User: Which surface does this 68-residue minibinder cover on its target, a bacterial uracil-DNA glycosylase-like domain-containing protein?

Target: MSRRRKGGMSMSAVEMALSWRARAAIEAEPGDRPGPAAAPSPELLASLRHHLLAGETHYPDRPGMVDLRRLVGAALPGAGYPERGADGVLITASEGESLFVTLLGLGAGKGASYTGSAPGRHSRLFDWMGLVMADPDAADHEAPAFDYTDRAHDAAQETRGRVERDLSVPRIHAIGDPLFRSDAAAHSDDALAKVIVIGSLDGLAAMQPFRLGFVAAPPKTLAGITRWKQASSICSPAPSQRAALFALGVRP

Starting binder: LMLSVDFDNATAEELQEALLSRAAILIAQGAPPEMVRIFYQFAERYGVDPPETRETRELVKKYLEENQ

Co-folded model of the target and the binder:
């Protein structure tokens, strides 16, 4: 059987990361997940081979490939958000990582309070970071650090009527993976221009389980988040980003 | 090549391992000590103590004590 960890504590950080990834890949069997389960098409494999042979084996842009960032930014109006240029988009390894680096960039890493939706599918991250939903009726009147909305999972957003939201603080919308699958465009809403949008790009690439996510925000806000992404660094691998570009029609 | 932290599916021990590994890499890359400290604090959040990471944990602790 595979020897995931040799020598106990002598295992390098790279070996530990690879061991963890192998376990995650084994547990995430392709047949048990919605979305693409098939091997990459011959056309995608040819594109990946072409770019690898041309030297695309490194991280040419730390926030992600400029073409991918531009296309993600151009897709935002379809989800109801103002369009962004490439300087307003950061590519990450997942929506979860997008949320983590966003929260670090907002200074929320030491037990901040927040308003908005229950964390839902990101509840483990919220618990782990010590984040607590603010109670505006409590004697503790410390201002919340951010407002959070999960627009991907909870279609009925009832928290607006049950918990007063403080919209004077940074706002995060988690949108899941709608950008390139919706034909019904929502009209862009300028009231959302300052919202930090996080999401997933997992549905674009035939190479599941390789994951991609994004953060879209005003460029000044994004710069701080990008610093934490670089510190947390796994750079999003070039092949994963190339597969997403291929799915979006960027060829070869 | 290093994995992203997978908060949705990883155990507390897997998160601790990944975050300690990240902290050690940041030390080797000369990152500011305050960044190393944040990753260390997250690695310690659940209070697990797996034998596999004790040496790395001790290395990061010593670094942070020396770079207060």
């Amino acid at each position: 059987m595979s020897r995931r960890r040799k020598g106990g504590m002598s295992m390098s950080a790279v070996e530990m990361a690879l061991s963890w990834r192998a376990r995650a890949a084994i547990e995430a069997e392709p047949g048990d997940r919605p979305g693409p389960a098939a091997a990459p098409s011959p056309e995608l494999l040819a594109s990946l081979r072409h770019h690898l042979l041309a030297g695309e084996t490194h991280y040419p842009d730390r926030p992600g490939m400029v073409d991918l960032r531009r296309l993600v930014g151009a897709a935002l109006p379809g989800a109801g958000y103002p369009e962004r240029g490439a300087d307003g988009v950061l590519i990450t390894a997942s929506e979860g990582e997008s949320l983590f680096v966003t929260l670090l960039g907002l200074g929320a890493g030491k037990g901040a309070s927040y308003t908005g939706s229950a964390p839902g599918r990101h509840s483990r991250l919220f618990d782990w970071m010590g984040l607590v939903m603010a109670d505006p009726d409590a004697a503790d009147h410390e201002a919340p650090a951010f407002d959070y909305t999960d627009r991907a999972h909870d279609a009925a957003q009832e928290t607006r009527g049950r918990v007063e939201r403080d919209l004077s603080v940074p706002r995060i919308h988690a949108i899941g993976d709608p950008l390139f699958r919706s034909d019904a465009a929502a009209h862009s809403d300028d009231a959302l221009a300052k919202v930090i949008v996080i999401g997933s790009l997992d549905g674009l690439a035939a190479m599941q389980p390789f994951r991609l996510g994004f953060v879209a925000a005003p460029p000044k806000t994004l710069a701080g988040i990008t610093r934490w992404k670089q510190a947390s660094s796994i750079c999003s691998p070039a092949p994963s980003q190339r597969a997403a570009l291929f799915a979006l029609g960027v060829r070869p | 090549l290093m994995l992203s932290v997978d908060f949705d599916n990883a155990t507390a021990e897997e998160l601790q391992e990944a975050l300690l590994s990240r902290a050690a890499i940041l030390i080797a890359q000369g990152a500011p000590p305050e960044m190393v400290r944040i990753f260390y604090q997250f690695a310690e959040r659940y209070g697990v103590d797996p034998p596999e990471t004790r040496e790395t944990r001790e290395l990061v602790k010593k670094y942070l004590e020396e770079n207060q």

Model: It covers a largely hydrophobic, helical surface that includes target Phe100, Leu104, Leu125 and Trp128 and extends to Trp228, Ala231 and Ser232. The binder meets it with its opening loop and first two helices. Every structure and binding outcome here is computed, with nothing measured.

User: Does changing binder Met2 to Phe and Leu3 to Glu improve the fit at the interface?

Model: No, predicted binding worsens. In the opening loop, Met2 has no steady partner, while Leu3 rests against target Arg21. The mutant has no reliable placement. Glutamate may be a poor substitute for leucine's nonpolar packing, even beside an arginine, but the two changes cannot be judged separately.

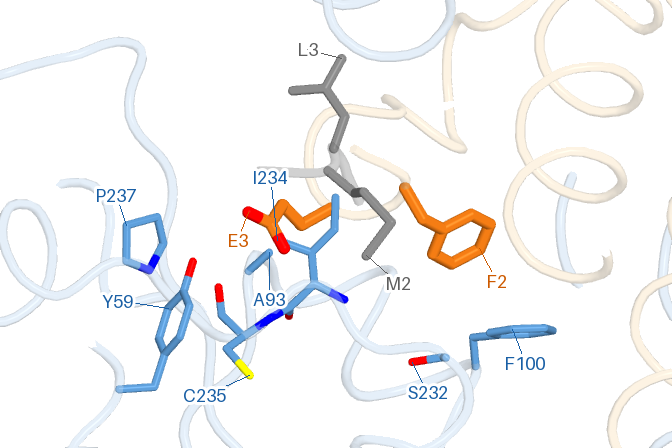
Met2 to Phe and Leu3 to Glu on the earlier pose near target Tyr59 and Ile234, with old side chains gray, new ones orange and target residues blue. These views use one predicted model apiece and draw its polar contacts as dashes; the discussion ignores those that don't recur across predictions.

User: What is the net effect of changing binder Glu14 to Val?

Model: A predicted loss in binding. Glu14, in the first helix, only grazes target Trp20, and with valine the binder's position becomes uncertain. So faint a contact explains little, though valine's lower preference for helices could contribute.

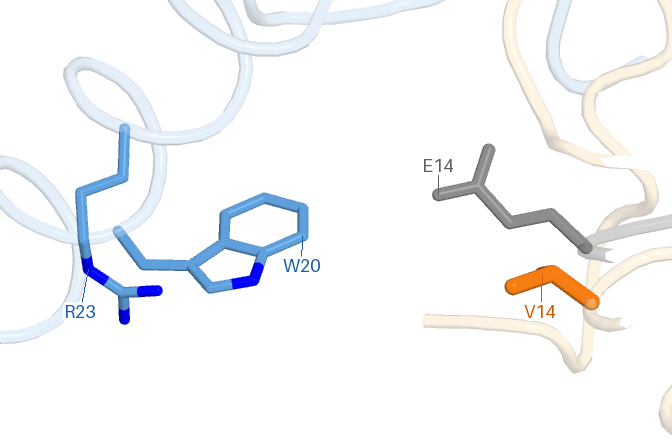
Glu14 to Val, with target Trp20 and Arg23.

User: With Arg22 changed to Leu, does the binder become less sticky toward the target?

Model: Yes, it is predicted to be less sticky. From the first helix, Arg22 lies against target Ser232 and hydrogen-bonds to its backbone. Leucine's side chain cannot make that bond, which may be why no convincing bound arrangement emerges.

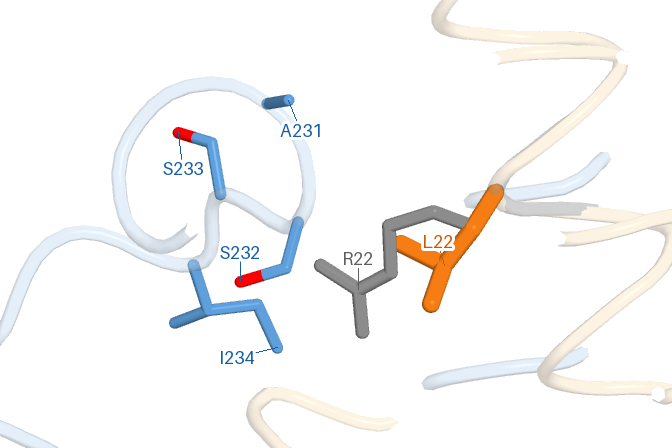
Arg22 to Leu on the earlier pose, with target Ala231, Ser232 and Ile234.

User: Which binds more tightly, the mutant with binder Glu52 changed to Tyr or the best design so far?

Model: Neither, as they look equivalent in the predictions. The binder shifts, but neither side chain makes steady contact with the target from this third-helix position. Glu52 stays.

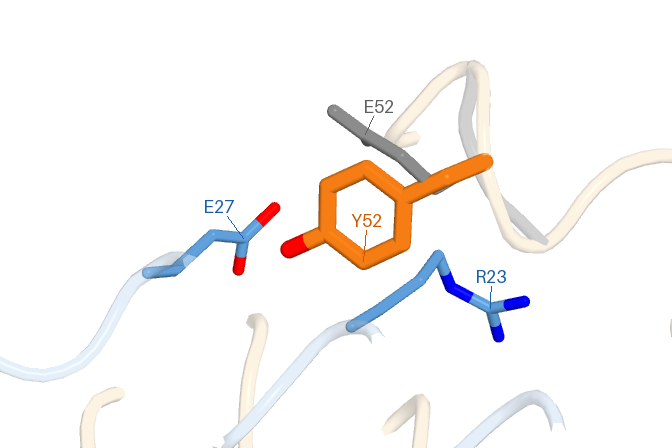
Glu52 to Tyr, with the old binder laid onto the new pose near target Arg23 and Glu27.

User: Is binding gained or reduced by changing binder Glu55 to Met?

Model: Predicted binding is reduced. Glu55, also in the third helix, has no lasting target contact, yet the mutant cannot be placed with confidence. The contacts do not explain this loss.

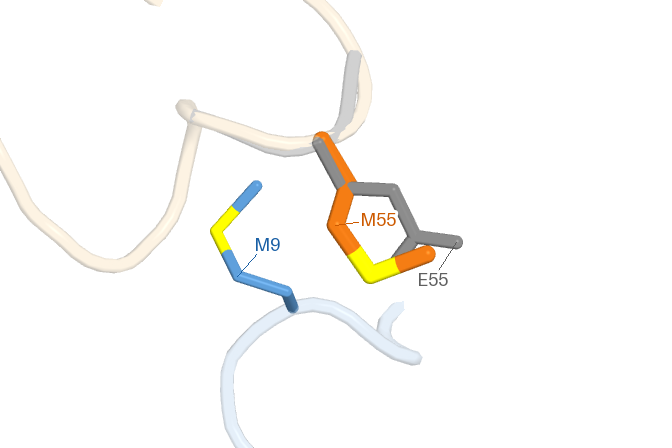
Glu55 to Met on the earlier pose, with target Met9.

User: Does changing binder Arg22 to Phe and Ile25 to Phe make the interface more complementary?

Model: No, modelled binding worsens. Both sit in the first helix, where Arg22 bonds to the backbone of target Ser232 and Ile25 has no regular partner. The mutant lacks a dependable pose. Losing that hydrogen bond is again a plausible cause, though the added bulk at either position could matter.

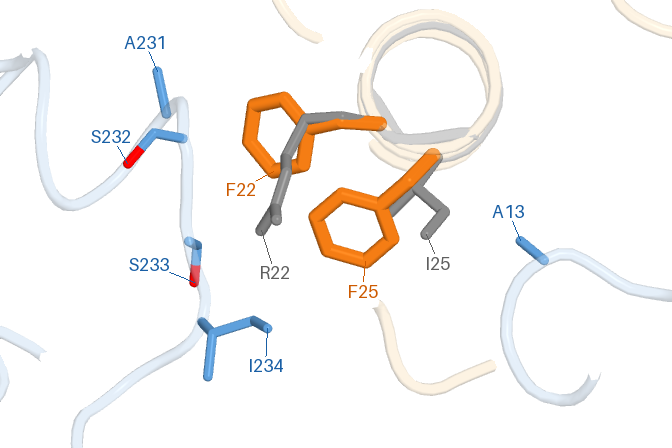
Arg22 to Phe and Ile25 to Phe on the earlier pose, with target Ala13 and Ser232.

User: What is the net result of changing binder Arg22 to Pro and Ile38 to Lys?

Model: A net loss in computed binding, so the starting design remains the best so far. Arg22's bond to target Ser232 is no longer possible, and the mutant's placement is unclear. Proline may also distort the first helix, while lysine puts a charge where Ile38, in the second, meets target Trp228. Either change could be responsible.

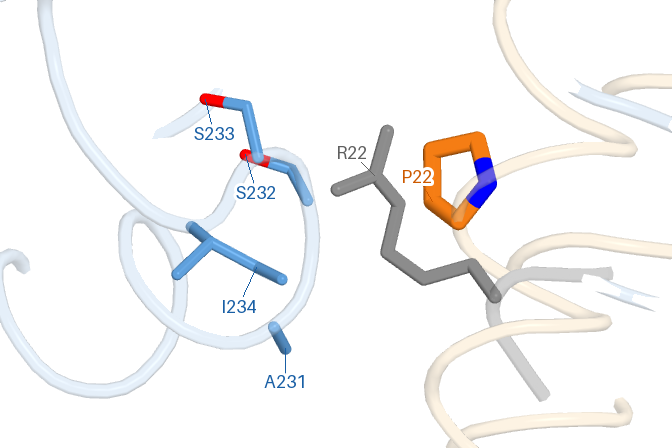
Arg22 to Pro, with target Ala231, Ser232 and Ser233.

User: Does the binder become less sticky with Ala18 changed to Phe?

Model: No, it is predicted to become stickier, and Phe18 is carried forward. Neither residue touches the target steadily from this first-helix site. The binder repositions, losing the backbone hydrogen bond between its Asp8 and target Arg124, and the packing of its Phe42 against target Phe100 and Gly109. These contacts do not account for the gain, so the ring may act indirectly on how the binder sits.

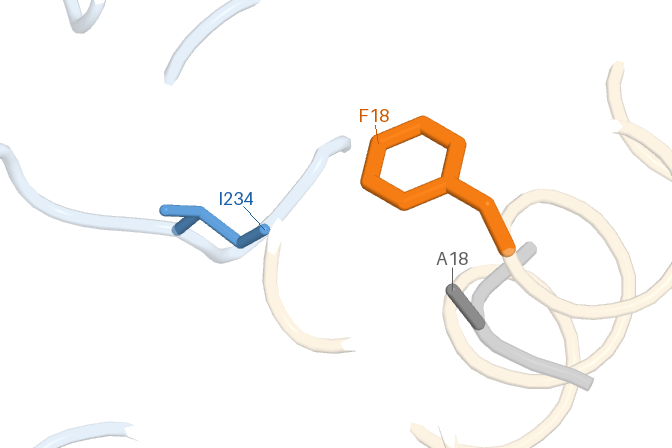
Ala18 to Phe, with target Ile234.

User: Compare the mutant carrying binder Leu19 to Tyr with the best design so far. Which holds the target more tightly?

Model: The best design so far does, by a large predicted margin. Leu19, in the first helix, presses against target Trp128, and with tyrosine no trustworthy pose remains. A larger, rigid ring with a polar tip probably fits poorly beside the tryptophan.

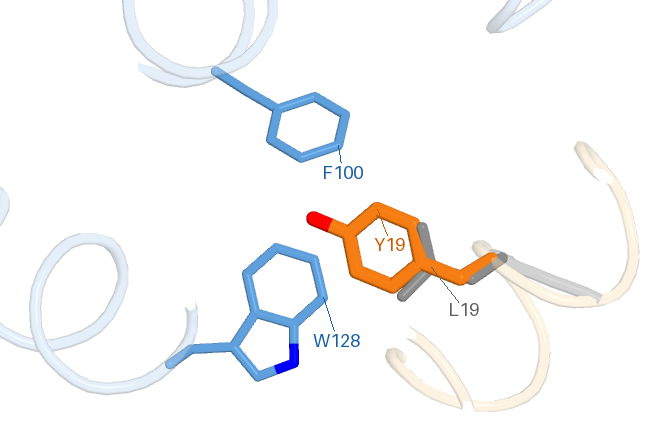
Leu19 to Tyr on the earlier pose, with target Phe100 and Trp128.

User: Does changing binder Leu59 to Ile raise or reduce binding?

Model: Neither, as predicted binding is about the same. The pose moves, but these similar side chains both lack a steady target partner from the third helix. Leu59 is retained.

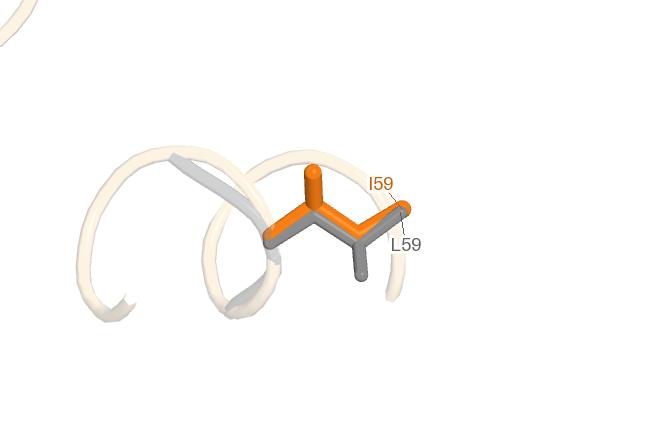
Leu59 to Ile, with the old binder laid onto the new pose and no target residue close enough to draw.

User: Does changing binder Leu1 to Val and Asp8 to Trp improve complementarity?

Model: No, binding is expected to worsen, and neither loop change is kept. Position 1 has no steady contact either way. Asp8 now touches and hydrogen-bonds to target His122, whereas Trp8 lies against target Ala28, Arg124, Leu125 and Trp128, with a backbone hydrogen bond to Arg124.

As the binder shifts, its Ile38 reaches target Gly109 and its Phe42 regains target Phe100 and Gly109. However, binder Phe7 loses target Glu97 and Leu125, and binder Ala10 loses its backbone bond to Arg124. The new packing may not repay the disturbance to the loop.

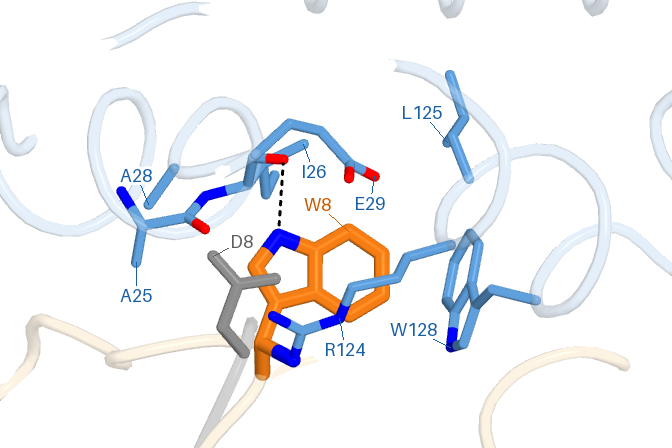
Asp8 to Trp, with the old binder laid onto the new pose near target Ala28, Arg124, Leu125 and Trp128.

User: What is the net effect on binding of changing binder Ile38 to Thr?

Model: A predicted gain, and Thr38 joins Phe18 in the best design so far. Both isoleucine and threonine contact target Trp228 from the second helix, though the pose adjusts. Threonine keeps the branched shape while being smaller and more polar, which may let the helix settle more comfortably.

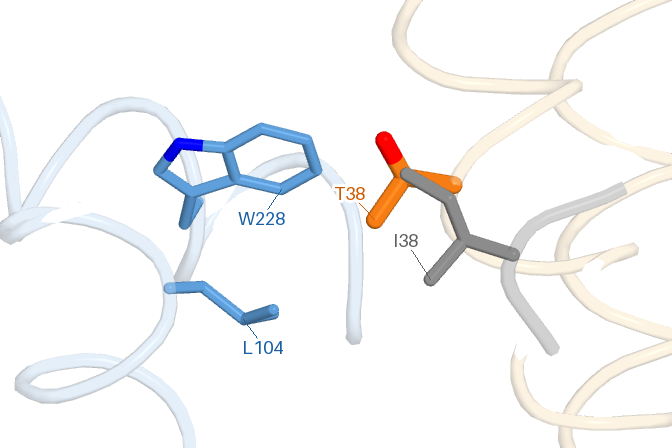
Ile38 to Thr, with target Leu104 and Trp228.

User: With Phe7 changed to Asn, is the binder less sticky?

Model: Yes, far less sticky in the prediction. Phe7 reaches from the opening loop to target Gly96, Glu97, Phe100, Leu125 and Trp128. The mutant finds no well-defined position, probably because a small polar amide cannot replace the ring in this largely hydrophobic pocket.

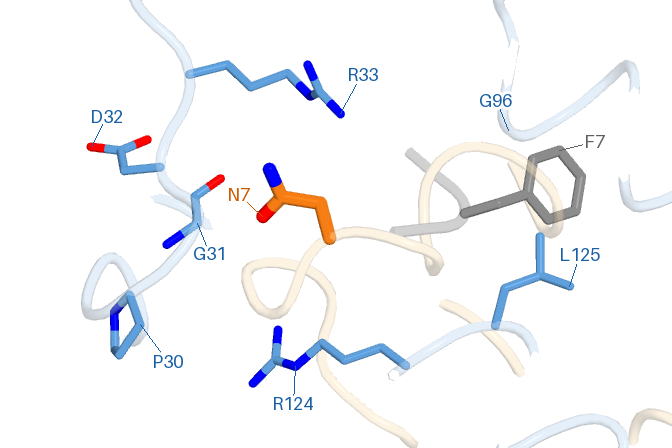
Phe7 to Asn on the earlier pose, with target Gly96, Arg124 and Leu125.

User: Which binds more tightly, the best design so far or its mutant with Phe42 changed to Leu?

Model: The mutant, by a large predicted margin, so Leu42 is kept. In the second helix, Phe42 rests on target Leu104, Trp128 and Met129. With leucine, the binder moves and this position meets target Phe100 instead. A smaller, more flexible hydrophobic side chain may nest better among the target's rings.

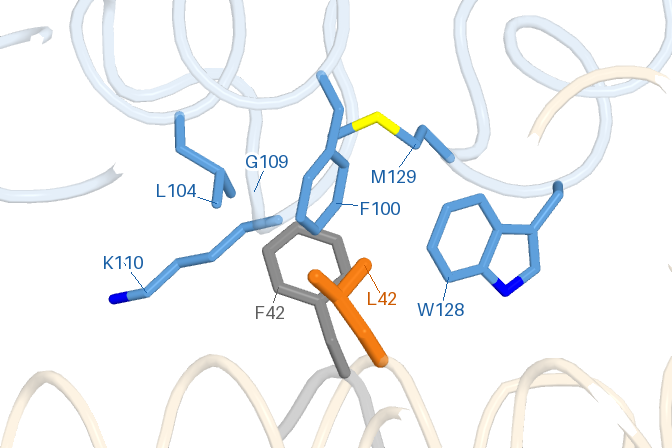
Phe42 to Leu, with target Phe100, Leu104, Trp128 and Met129.

User: Is binding gained or reduced by changing binder Leu15 to Gly and Leu19 to Tyr?

Model: Computed binding is greatly reduced. Both first-helix leucines lean on target Trp128, and the mutant has no credible docking position. Glycine removes a packing side chain and may loosen the helix, but tyrosine alone is already very unfavorable in an earlier design, so glycine's share is unknown.

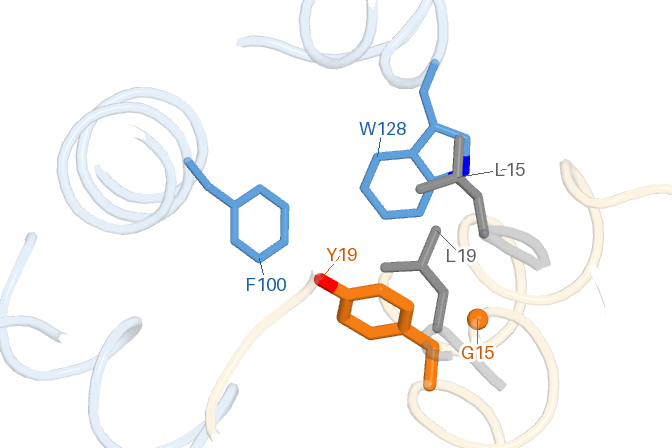
Leu15 to Gly and Leu19 to Tyr, with target Phe100 and Trp128.

User: Does changing binder Leu19 to Val and Tyr46 to Leu improve the match with the target?

Model: Yes, predicted binding improves, and both are kept. Val19 preserves the contact with target Trp128. In the second helix, Leu46 also stays against that ring, but gives up Tyr46's hydrogen bonds to target Asp127 and to the backbones of Asp127 and Trp128.

In the shifted pose, binder Phe18 reaches target Phe100, and binder Leu42 gains packing and a backbone hydrogen bond with Trp128. Smaller side chains may allow a closer fit around the tryptophan, although neither change can be credited alone.

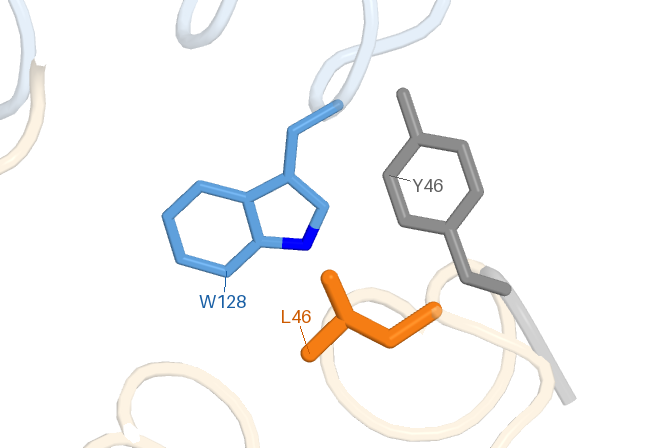
Tyr46 to Leu, with the old binder laid onto the new pose beside target Trp128.

User: Which design is best overall?

Model: The one combining Ala18 to Phe, Leu19 to Val, Ile38 to Thr, Phe42 to Leu and Tyr46 to Leu. It is predicted to bind far better than the start, with a confidently modelled interface.

Its sequence is: LMLSVDFDNATAEELQEFVLSRAAILIAQGAPPEMVRTFYQLAERLGVDPPETRETRELVKKYLEENQ

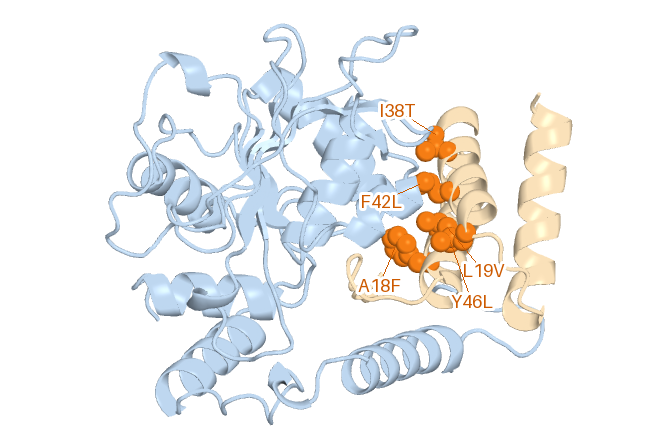
The whole final complex, with the target pale blue, the binder pale orange and side chains that differ from the start as orange spheres.

User: What does this target want from a binder?

Model: The predictions favor well-sized hydrophobic side chains around target Phe100 and Trp128. On the binder, that means aromatic Phe7 and Phe18, with aliphatic Leu15, Val19, Leu42 and Leu46, though Val19 and Leu46 are supported only as a pair. Binder Met35, Phe39 and the small Thr38 cover target Trp228.

The favored design also has polar links. Binder Arg22 hydrogen-bonds to the backbone of target Ala231 and Ser232, and binder Arg45 to that of target Lys110 and Trp128. In the binder's loop, Asp6 forms a salt bridge with target Arg211, Asp8 bonds to target His122, and Asn9 and Ala10 make backbone bonds with target Arg124.

The predictions argue against a small polar residue at binder position 7, tyrosine at 19, phenylalanine at 42 and the loss of Arg22. They also favor keeping Glu14 over valine and Glu55 over methionine, despite little or no target contact. Around target Trp128, they favor a compact nonpolar fit over added bulk.